# Designing an antibody Fv against the addiction module antidote protein HigA

Target, a HigA family protein from Pseudomonadota: MTMHNPPHPGEFIREVYLKPHGITGRALAGKLGVAPSTLNRVLKGTSGISSEMALRLSKTLGRSPESWMAIQDQYELWQARRTIDLDTVEKIEFDTA

Starting heavy chain (HC) and light chain (LC), each numbered sequentially: VH: QVQLVQSGAEVKKPGSSVKVSCKASGGSLRKSFVSWVRQAPGQGLEWMGWIYPKFGDTNYAQKFQGRVIITADESSNTAYMELNSLKSEDTAVYYCAKNSYDDDDDVDVPATETLNIWGQGTMVTVSS VL: DIVLTQTPLSLPVSLGDQASISCRSSQSAENDFGVTLLHWYLQKPGQSPKLLIYKVSNRASGVPDRFSGSGSGTDFTLKISRVEAEDLGVYFCSQTQLPAIVTFGAGTKLELK

A model of the two together, with the target as the first chain:
Amino acid sequence: MTMHNPPHPGEFIREVYLKPHGITGRALAGKLGVAPSTLNRVLKGTSGISSEMALRLSKTLGRSPESWMAIQDQYELWQARRTIDLDTVEKIEFDTA
Amino acid sequence: QVQLVQSGAEVKKPGSSVKVSCKASGGSLRKSFVSWVRQAPGQGLEWMGWIYPKFGDTNYAQKFQGRVIITADESSNTAYMELNSLKSEDTAVYYCAKNSYDDDDDVDVPATETLNIWGQGTMVTVSS
Amino acid sequence: DIVLTQTPLSLPVSLGDQASISCRSSQSAENDFGVTLLHWYLQKPGQSPKLLIYKVSNRASGVPDRFSGSGSGTDFTLKISRVEAEDLGVYFCSQTQLPAIVTFGAGTKLELK
Repeated sequence: MTMHNPPHPGEFIREVYLKPHGITGRALAGKLGVAPSTLNRVLKGTSGISSEMALRLSKTLGRSPESWMAIQDQYELWQARRTIDLDTVEKIEFDTA
Repeated sequence: QVQLVQSGAEVKKPGSSVKVSCKASGGSLRKSFVSWVRQAPGQGLEWMGWIYPKFGDTNYAQKFQGRVIITADESSNTAYMELNSLKSEDTAVYYCAKNSYDDDDDVDVPATETLNIWGQGTMVTVSS
Repeated sequence: DIVLTQTPLSLPVSLGDQASISCRSSQSAENDFGVTLLHWYLQKPGQSPKLLIYKVSNRASGVPDRFSGSGSGTDFTLKISRVEAEDLGVYFCSQTQLPAIVTFGAGTKLELK
């Protein structure tokens, strides 16, 4: 499924978990067991989330690790669709036999 | 400045469904939690769930899980709450509500989720 | 699984009285990050609820300073120093849990004797 302008995982964390609860990035980094600078890059949108970060986020904030990775994948696919020219990429047909 | 206008009163039979709309004017629903809260006659407030329209993310109170569906249509700036398998105890006024905090994207700026903008309410009566 | 217990359920007053309403949470209202998301709403007769106090003690925009909130842990109080006619109605406390899950108390009706 293609979302229009899906959020970077950092925006999702800020808007759903931090901002409505008055939680700082530094406080979340403490719970995740990561350096504040590592988390800050994710929150600012300059880094994506790794599989390890998805596991940590799942334990601390809930949701499955797969759902955290899916947020990342949706964002990256949308960005790629805006920048990649598929006109030169060929579809091939597979026979049903 | 933001106003939430809900659809009109409904009378429903047990076992049916109802879908209440909540249209915003003077601001967008897209980057906010839109909550639904109900109030049975003479009773208190009961939170049902929210949608964050930009993300399509929802969260439902356990009591309503499996019966409630909250959606949003960005093109019409409208949120919806659908409640299925209606019973007489579902007779209530249904409100939509959201906060009005600033659109500041600064990670270090504290915010607080509150329900400070409310629709006018929609009376849903479930009777045979 | 949070339960907010408000006392009293009905509070008869005369205009000009002080009024005090209690909200007790079944668990600490301070979240794992040290933030207490305990709020107060007023619903006047025939109207939608209106935010009065957020985060224990902060008055919402336009709320008179005769309203004050206090408390910590599980015990919270809303006080009205001099009740006016426009203050009559039902007061609800609420608590927010991650992610944005809301629980309401049963309400306290402030009414004339």

All structures and binding outcomes here are predicted by computation, not measured.

## Round 1: HC Val109Thr, LC Ala100Met

Problem: HC Val109 (CDR-H3) has no steady target contact, while the backbone of LC Ala100 (CDR-L3) hydrogen-bonds to target His21. How do threonine and methionine compare?

Solution: The design scores above the start and becomes the running best. LC Met100 keeps the bond and adds packing against target Pro20, a plausible nonpolar gain. HC Thr109 makes no steady contact, but its loop trades contacts elsewhere, so either change could matter.

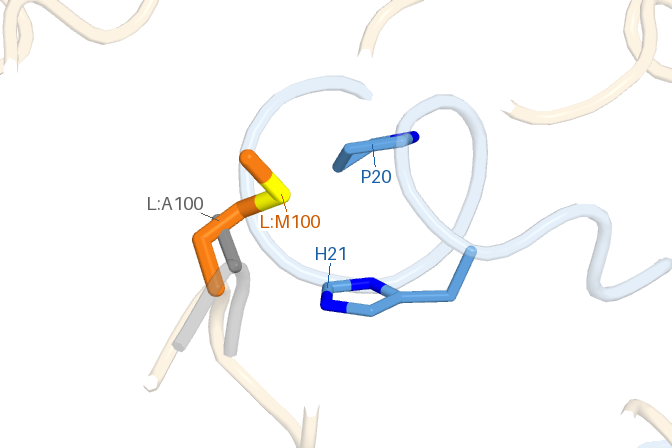
LC Ala100Met beside target Pro20 and His21, with the old side chain gray, the new one orange and target residues blue. The close-ups each come from a single predicted structure, whose polar contacts are dashed; a bond that most other predictions lack is treated as absent in the text.

## Round 2: HC Gly56Ala, HC Asp104Pro

Problem: Neither HC Gly56 (CDR-H2) nor HC Asp104 (CDR-H3) steadily touches the target. What happens with less flexible residues?

Solution: The pair is predicted to strengthen binding and is carried forward. HC Ala56 only grazes target Met3, and HC Pro104 has no steady partner. Proline may reshape CDR-H3: HC Asp103 takes over a salt bridge to target Lys19, and HC Val107 and Asp108 engage target Gly25 and Arg26.

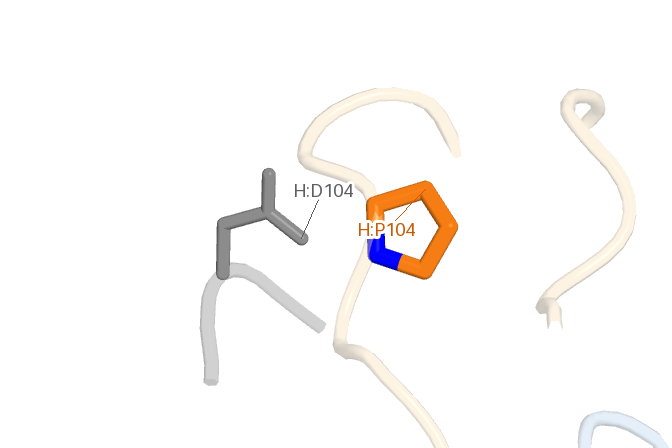
HC Asp104Pro, with the old binder laid onto the new pose and no target residue close enough to draw.

## Round 3: LC Phe33Tyr, LC Leu98Ile

Problem: LC Phe33 (CDR-L1) rests against target Ile23, Ala27, Leu28 and Lys31, and LC Leu98 (CDR-L3) against target His21 and Ile23. What do close relatives do here?

Solution: This design scores far below the running best. LC Ile98 adds target Tyr17, but LC Tyr33 loses target Leu28, and HC Asp103 loses its salt bridge. A hydroxyl may suit this largely nonpolar patch poorly.

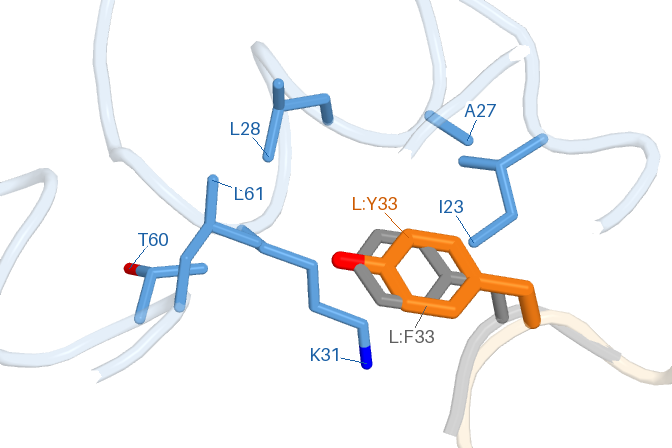
LC Phe33Tyr near target Ile23, Ala27, Leu28 and Lys31.

## Round 4: HC Phe33Leu, HC Tyr52Thr, HC Asp105Lys, LC Gln97Asp

Problem: HC Phe33 (CDR-H1) covers target Val16 and Pro20, and HC Tyr52 (CDR-H2) hydrogen-bonds to target Glu15. HC Asp105 and LC Gln97 only brush target Lys44 and His21, respectively. How do two smaller residues and two altered charges fare?

Solution: The result is a much poorer predicted binder, and the running best stands. HC Leu33 loses target Val16, and HC Thr52 loses the hydrogen bond. Both are probably too short, though the charge changes may contribute.

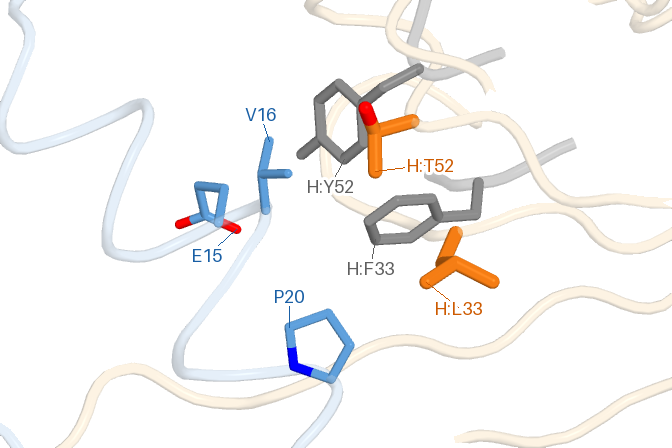
HC Phe33Leu and Tyr52Thr beside target Glu15, Val16 and Pro20.

## Round 5: HC Phe55Tyr, HC Asp102Thr, LC Leu37Pro, LC Pro99Lys

Problem: HC Phe55 (CDR-H2) nestles among target Pro7, Glu11, Phe12, Glu15 and Val16, and HC Asp102 grazes target Lys19. LC Leu37 (CDR-L1) meets target His21, and LC Pro99 (CDR-L3) meets target Tyr17. What is the combined effect?

Solution: The set is predicted to be strongly deleterious and is dropped. HC Tyr55 keeps its packing and adds a hydrogen bond to target Glu11. However, both LC positions lose their packing, which may outweigh that gain, even with a new backbone bond from LC Lys99 to target His21.

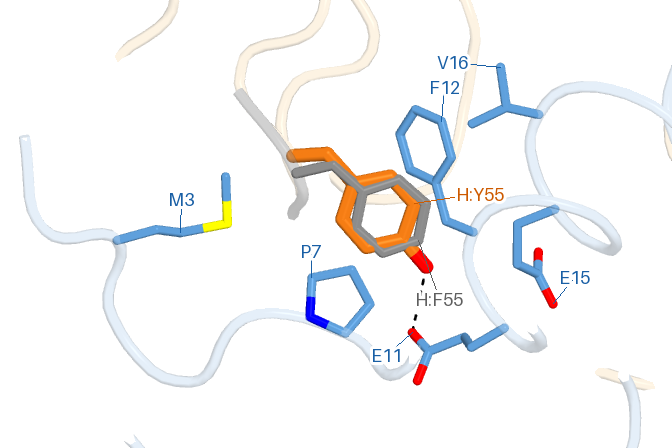
HC Phe55Tyr among target Pro7, Glu11, Phe12, Glu15 and Val16.

## Round 6: HC Tyr101Gln, LC Pro99Phe

Problem: HC Tyr101 (CDR-H3) lies against target Lys19 and Pro20, and LC Pro99 against target Tyr17. What follows from removing one aromatic ring and adding another?

Solution: Predicted binding weakens greatly, so neither change stays. The model finds no reliable pose from which to read contacts. Glutamine may offer too little nonpolar surface, or phenylalanine may disturb a loop shaped by proline.

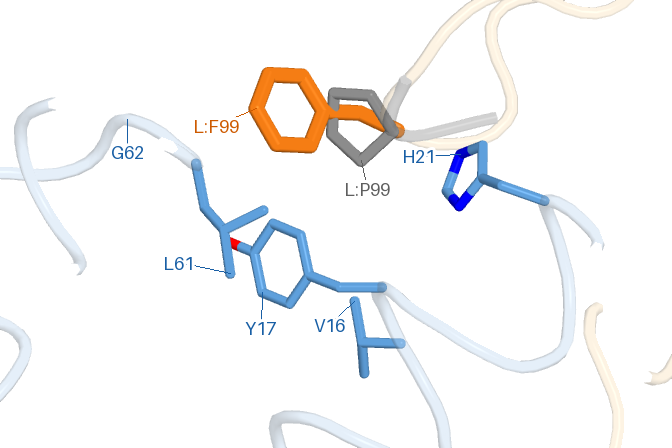
LC Pro99Phe near target Val16, Tyr17 and His21.

## Round 7: HC Phe33Asn, HC Val107Leu

Problem: HC Phe33 spans target Val16 and Pro20. HC Val107 touches target Leu43 and bonds backbone to backbone with target Gly25. How do a polar residue and a longer aliphatic one compare?

Solution: The variant scores far below the running best. HC Leu107 leaves target Leu43 for Pro36 and Asn40 and adds a backbone bond to target Arg26. HC Asn33 loses target Val16, as leucine did, suggesting that this nonpolar contact matters.

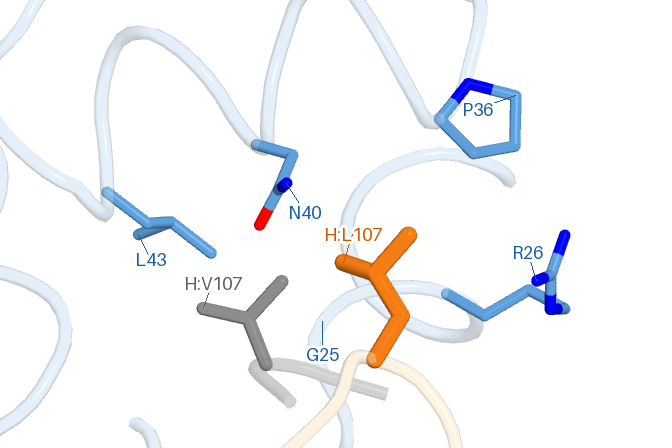
HC Val107Leu near target Gly25, Arg26, Pro36, Asn40 and Leu43, with the old binder laid onto the new pose.

## Round 8: HC Tyr52Phe, HC Asp108Asn, LC Phe33Tyr, LC Pro99Leu

Problem: HC Tyr52 hydrogen-bonds to target Glu15, and HC Asp108 forms a salt bridge with target Arg26. LC Phe33 sits on the patch around target Leu28, and LC Pro99 on target Tyr17. What do these substitutions bring?

Solution: Together they are predicted to weaken binding sharply and are discarded. HC Phe52 lacks the bonding hydroxyl, neutral HC Asn108 loses the salt bridge, and LC Tyr33 again misses target Leu28. Any of these could be responsible, while LC Leu99 still reaches target Tyr17.

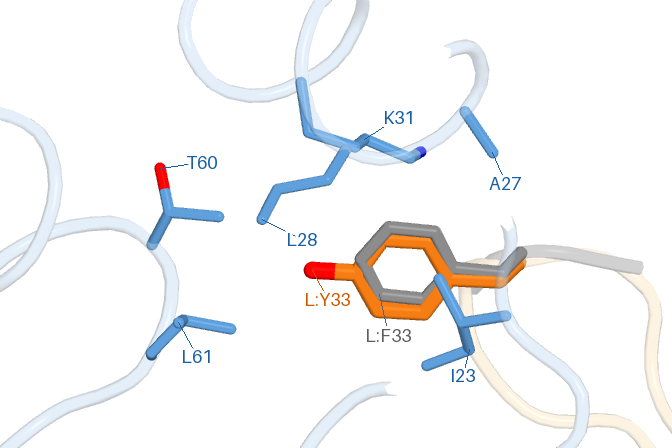
LC Phe33Tyr beside target Ile23, Ala27, Leu28 and Lys31.

## Round 9: HC Phe33Tyr, HC Lys54Arg, HC Ala56Met, HC Asp103Glu

Problem: HC Phe33 contacts target Val16 and Pro20, and HC Ala56 grazes target Met3. Salt bridges join HC Lys54 (CDR-H2) to target Glu11, and HC Asp103 to target Arg14 and Lys19. What do larger side chains do?

Solution: They give a poorer predicted binder, leaving the running best unchanged. The salt bridges survive, HC Arg54 adds target Asn5 and Pro7, and HC Tyr33 bonds to the backbone of target Glu15. Lost packing on target Val16, Phe12 and Tyr17 may cost more than these additions return.

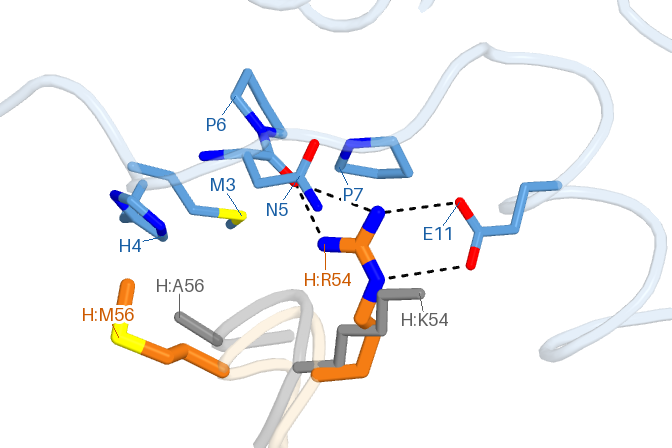
HC Lys54Arg and Ala56Met near target Met3, Asn5, Pro7 and Glu11.

## Round 10: HC Phe55Asn, HC Asp103Tyr, HC Asp108Leu, HC Pro110Asn

Problem: HC Phe55 sits against target Phe12 and its neighbours. In CDR-H3, HC Asp103 pairs with target Arg14 and Lys19, HC Asp108 pairs with target Arg26, and HC Pro110 touches target Gly22 and Thr24. How does different chemistry at each site fare?

Solution: The design scores far below the running best, and its placement on the target is uncertain. Removing an aromatic anchor and both acidic partners is a likely cause, but the effects cannot be separated.

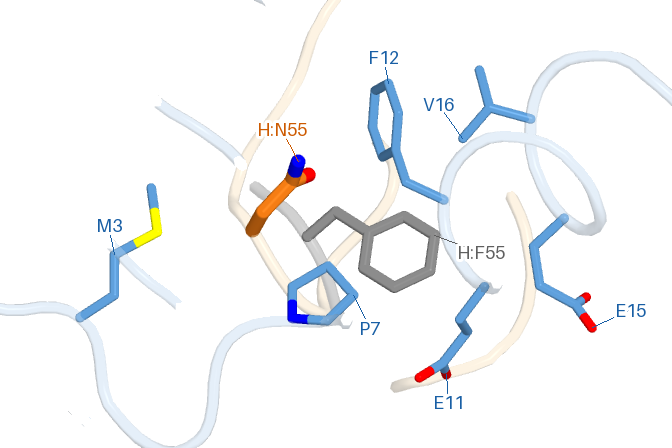
HC Phe55Asn near target Pro7, Glu11, Phe12, Glu15 and Val16.

## Round 11: HC Tyr101Phe, HC Leu115Glu, LC Thr96Ile, LC Val102Glu

Problem: HC Tyr101 leans on target Lys19 and Pro20, and LC Thr96 (CDR-L3) brushes target His21. HC Leu115 (CDR-H3) and LC Val102 (CDR-L3) have no steady contact. What comes of removing two hydroxyls and adding two acids?

Solution: The combination is predicted to be beneficial and becomes the running best. HC Phe101 keeps the same packing, so the hydroxyl seems dispensable. The other positions gain no contacts, leaving the improvement unexplained.

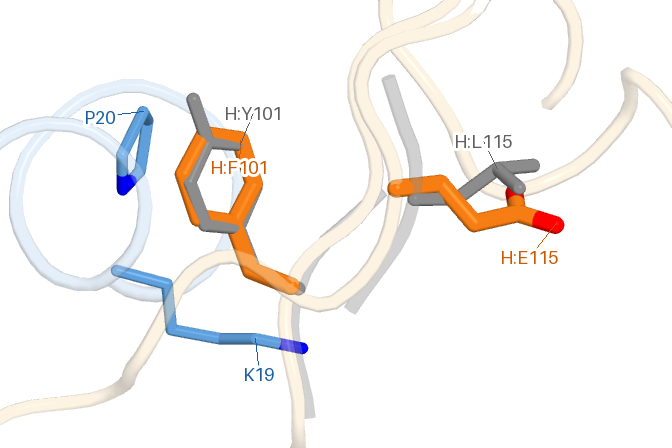
HC Tyr101Phe and Leu115Glu, with target Lys19 and Pro20.

## Round 12: HC Phe33Met, LC Ile96His

Problem: HC Phe33 covers target Val16 and Pro20, while LC Ile96 only skims target His21. How do methionine and histidine perform?

Solution: The pair is predicted to be highly deleterious and is not kept. LC His96 packs against and hydrogen-bonds to target His21, but HC Met33 loses target Val16, and HC Phe101 slips off target Lys19 and Pro20. The lost aromatic packing probably outweighs the new bond.

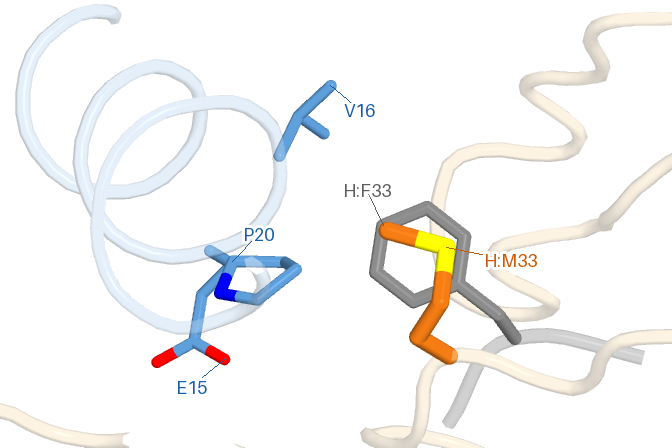
HC Phe33Met near target Glu15, Val16 and Pro20.

## Round 13: HC Phe33Lys, HC Phe101Leu

Problem: Both rings touch target Pro20, with HC Phe33 also reaching target Val16 and HC Phe101 target Lys19. What happens when both are replaced?

Solution: This is a far poorer predicted binder than the running best. HC Leu101 retains its partners, whereas HC Lys33 has no steady contact. Putting a charge at this nonpolar site is the likelier cause.

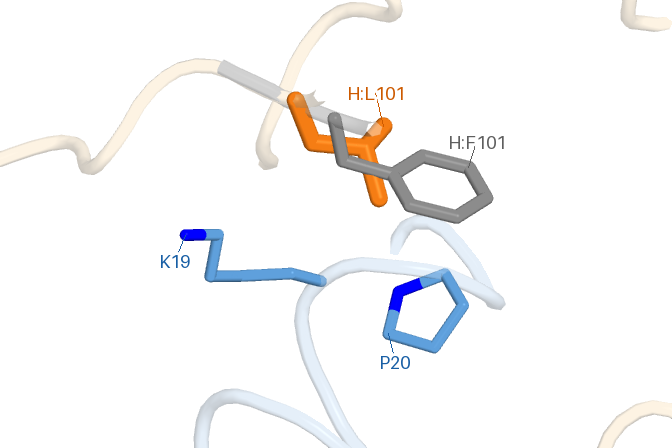
HC Phe101Leu beside target Lys19 and Pro20.

## Round 14: HC Tyr52Trp, LC Phe33Arg

Problem: HC Tyr52 hydrogen-bonds to target Glu15, and LC Phe33 lies on target Ile23, Ala27, Leu28 and Lys31. How do a larger ring and a positive charge fare?

Solution: They are predicted to weaken binding greatly and are set aside. HC Trp52 touches target Glu15 without the bond, and LC Arg33 merely skims target Gly22, Thr24 and Ala27. Arginine probably suits neither the nonpolar patch nor nearby target Lys31.

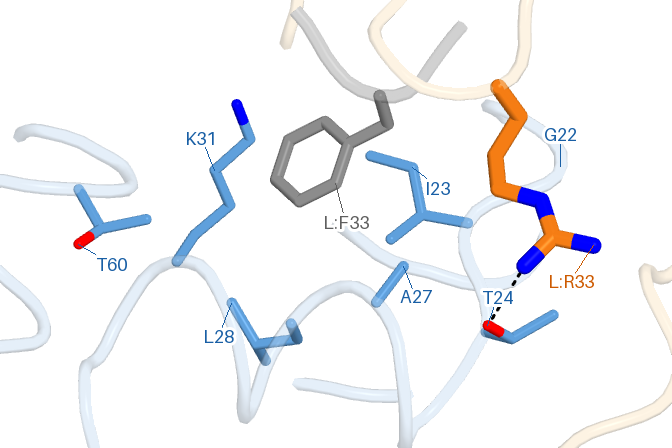
LC Phe33Arg near target Gly22, Thr24, Ala27 and Lys31.

## Round 15: HC Asp108Gly, LC Asn31Asp, LC Phe33Glu, LC Val35Gln

Problem: HC Asp108 bonds to the backbone of target Arg26. In CDR-L1, LC Phe33 covers the patch around target Leu28, while LC Asn31 and Val35 graze target His21. What do a glycine and a more acidic CDR-L1 do?

Solution: The design scores below the running best and is not adopted. HC Gly108 loses its bond, and LC Glu33 retains only target Ala27. A new salt bridge from LC Asp32 to target Lys31 may partly offset the lost packing.

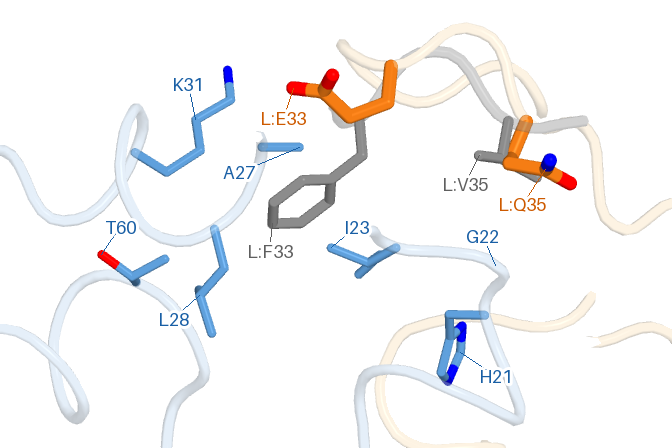
LC Phe33Glu and Val35Gln near target His21, Ile23, Ala27 and Lys31.

## The final design

The overall best comes from round 11 and scores far above the start, with a confidently predicted interface. It carries HC Gly56Ala, Tyr101Phe, Asp104Pro, Val109Thr and Leu115Glu, plus LC Thr96Ile, Ala100Met and Val102Glu.

Final sequences: VH: QVQLVQSGAEVKKPGSSVKVSCKASGGSLRKSFVSWVRQAPGQGLEWMGWIYPKFADTNYAQKFQGRVIITADESSNTAYMELNSLKSEDTAVYYCAKNSFDDPDDVDTPATETENIWGQGTMVTVSS VL: DIVLTQTPLSLPVSLGDQASISCRSSQSAENDFGVTLLHWYLQKPGQSPKLLIYKVSNRASGVPDRFSGSGSGTDFTLKISRVEAEDLGVYFCSQIQLPMIETFGAGTKLELK

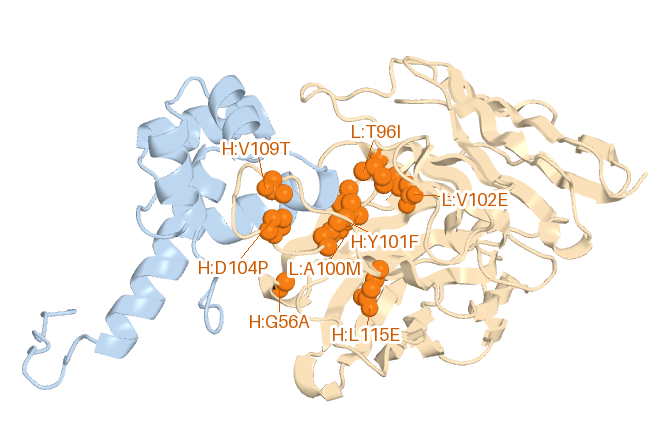
The final complex, with the target pale blue, the binder pale orange and side chains that differ from the start as orange spheres.

## What this target wants from a binder

Changes always came in groups, so preferences at single positions are inferences. The predictions favor aromatic packing: HC Phe33 on target Val16 and Pro20, HC Phe55 around target Phe12, HC Phe101 on target Lys19 and Pro20, and LC Phe33 on target Ile23 and Leu28. They also favor nonpolar LC Leu37, Leu98, Pro99 and Met100 around target Tyr17, Pro20, His21 and Ile23.

The favored polar partners are HC Tyr52 for target Glu15, a positive HC residue 54 for target Glu11, and acids at HC 57, 103 and 108 for target Arg63, Lys19 and Arg26, respectively.

The predictions argue against replacing either Phe33, even with tyrosine: every substitute loses target Val16 (HC) or Leu28 (LC). They also discourage replacing HC Tyr52 or LC Pro99, and trading established packing for an extra hydrogen bond. They leave the most room at positions with little side-chain contact, where most of the retained changes lie.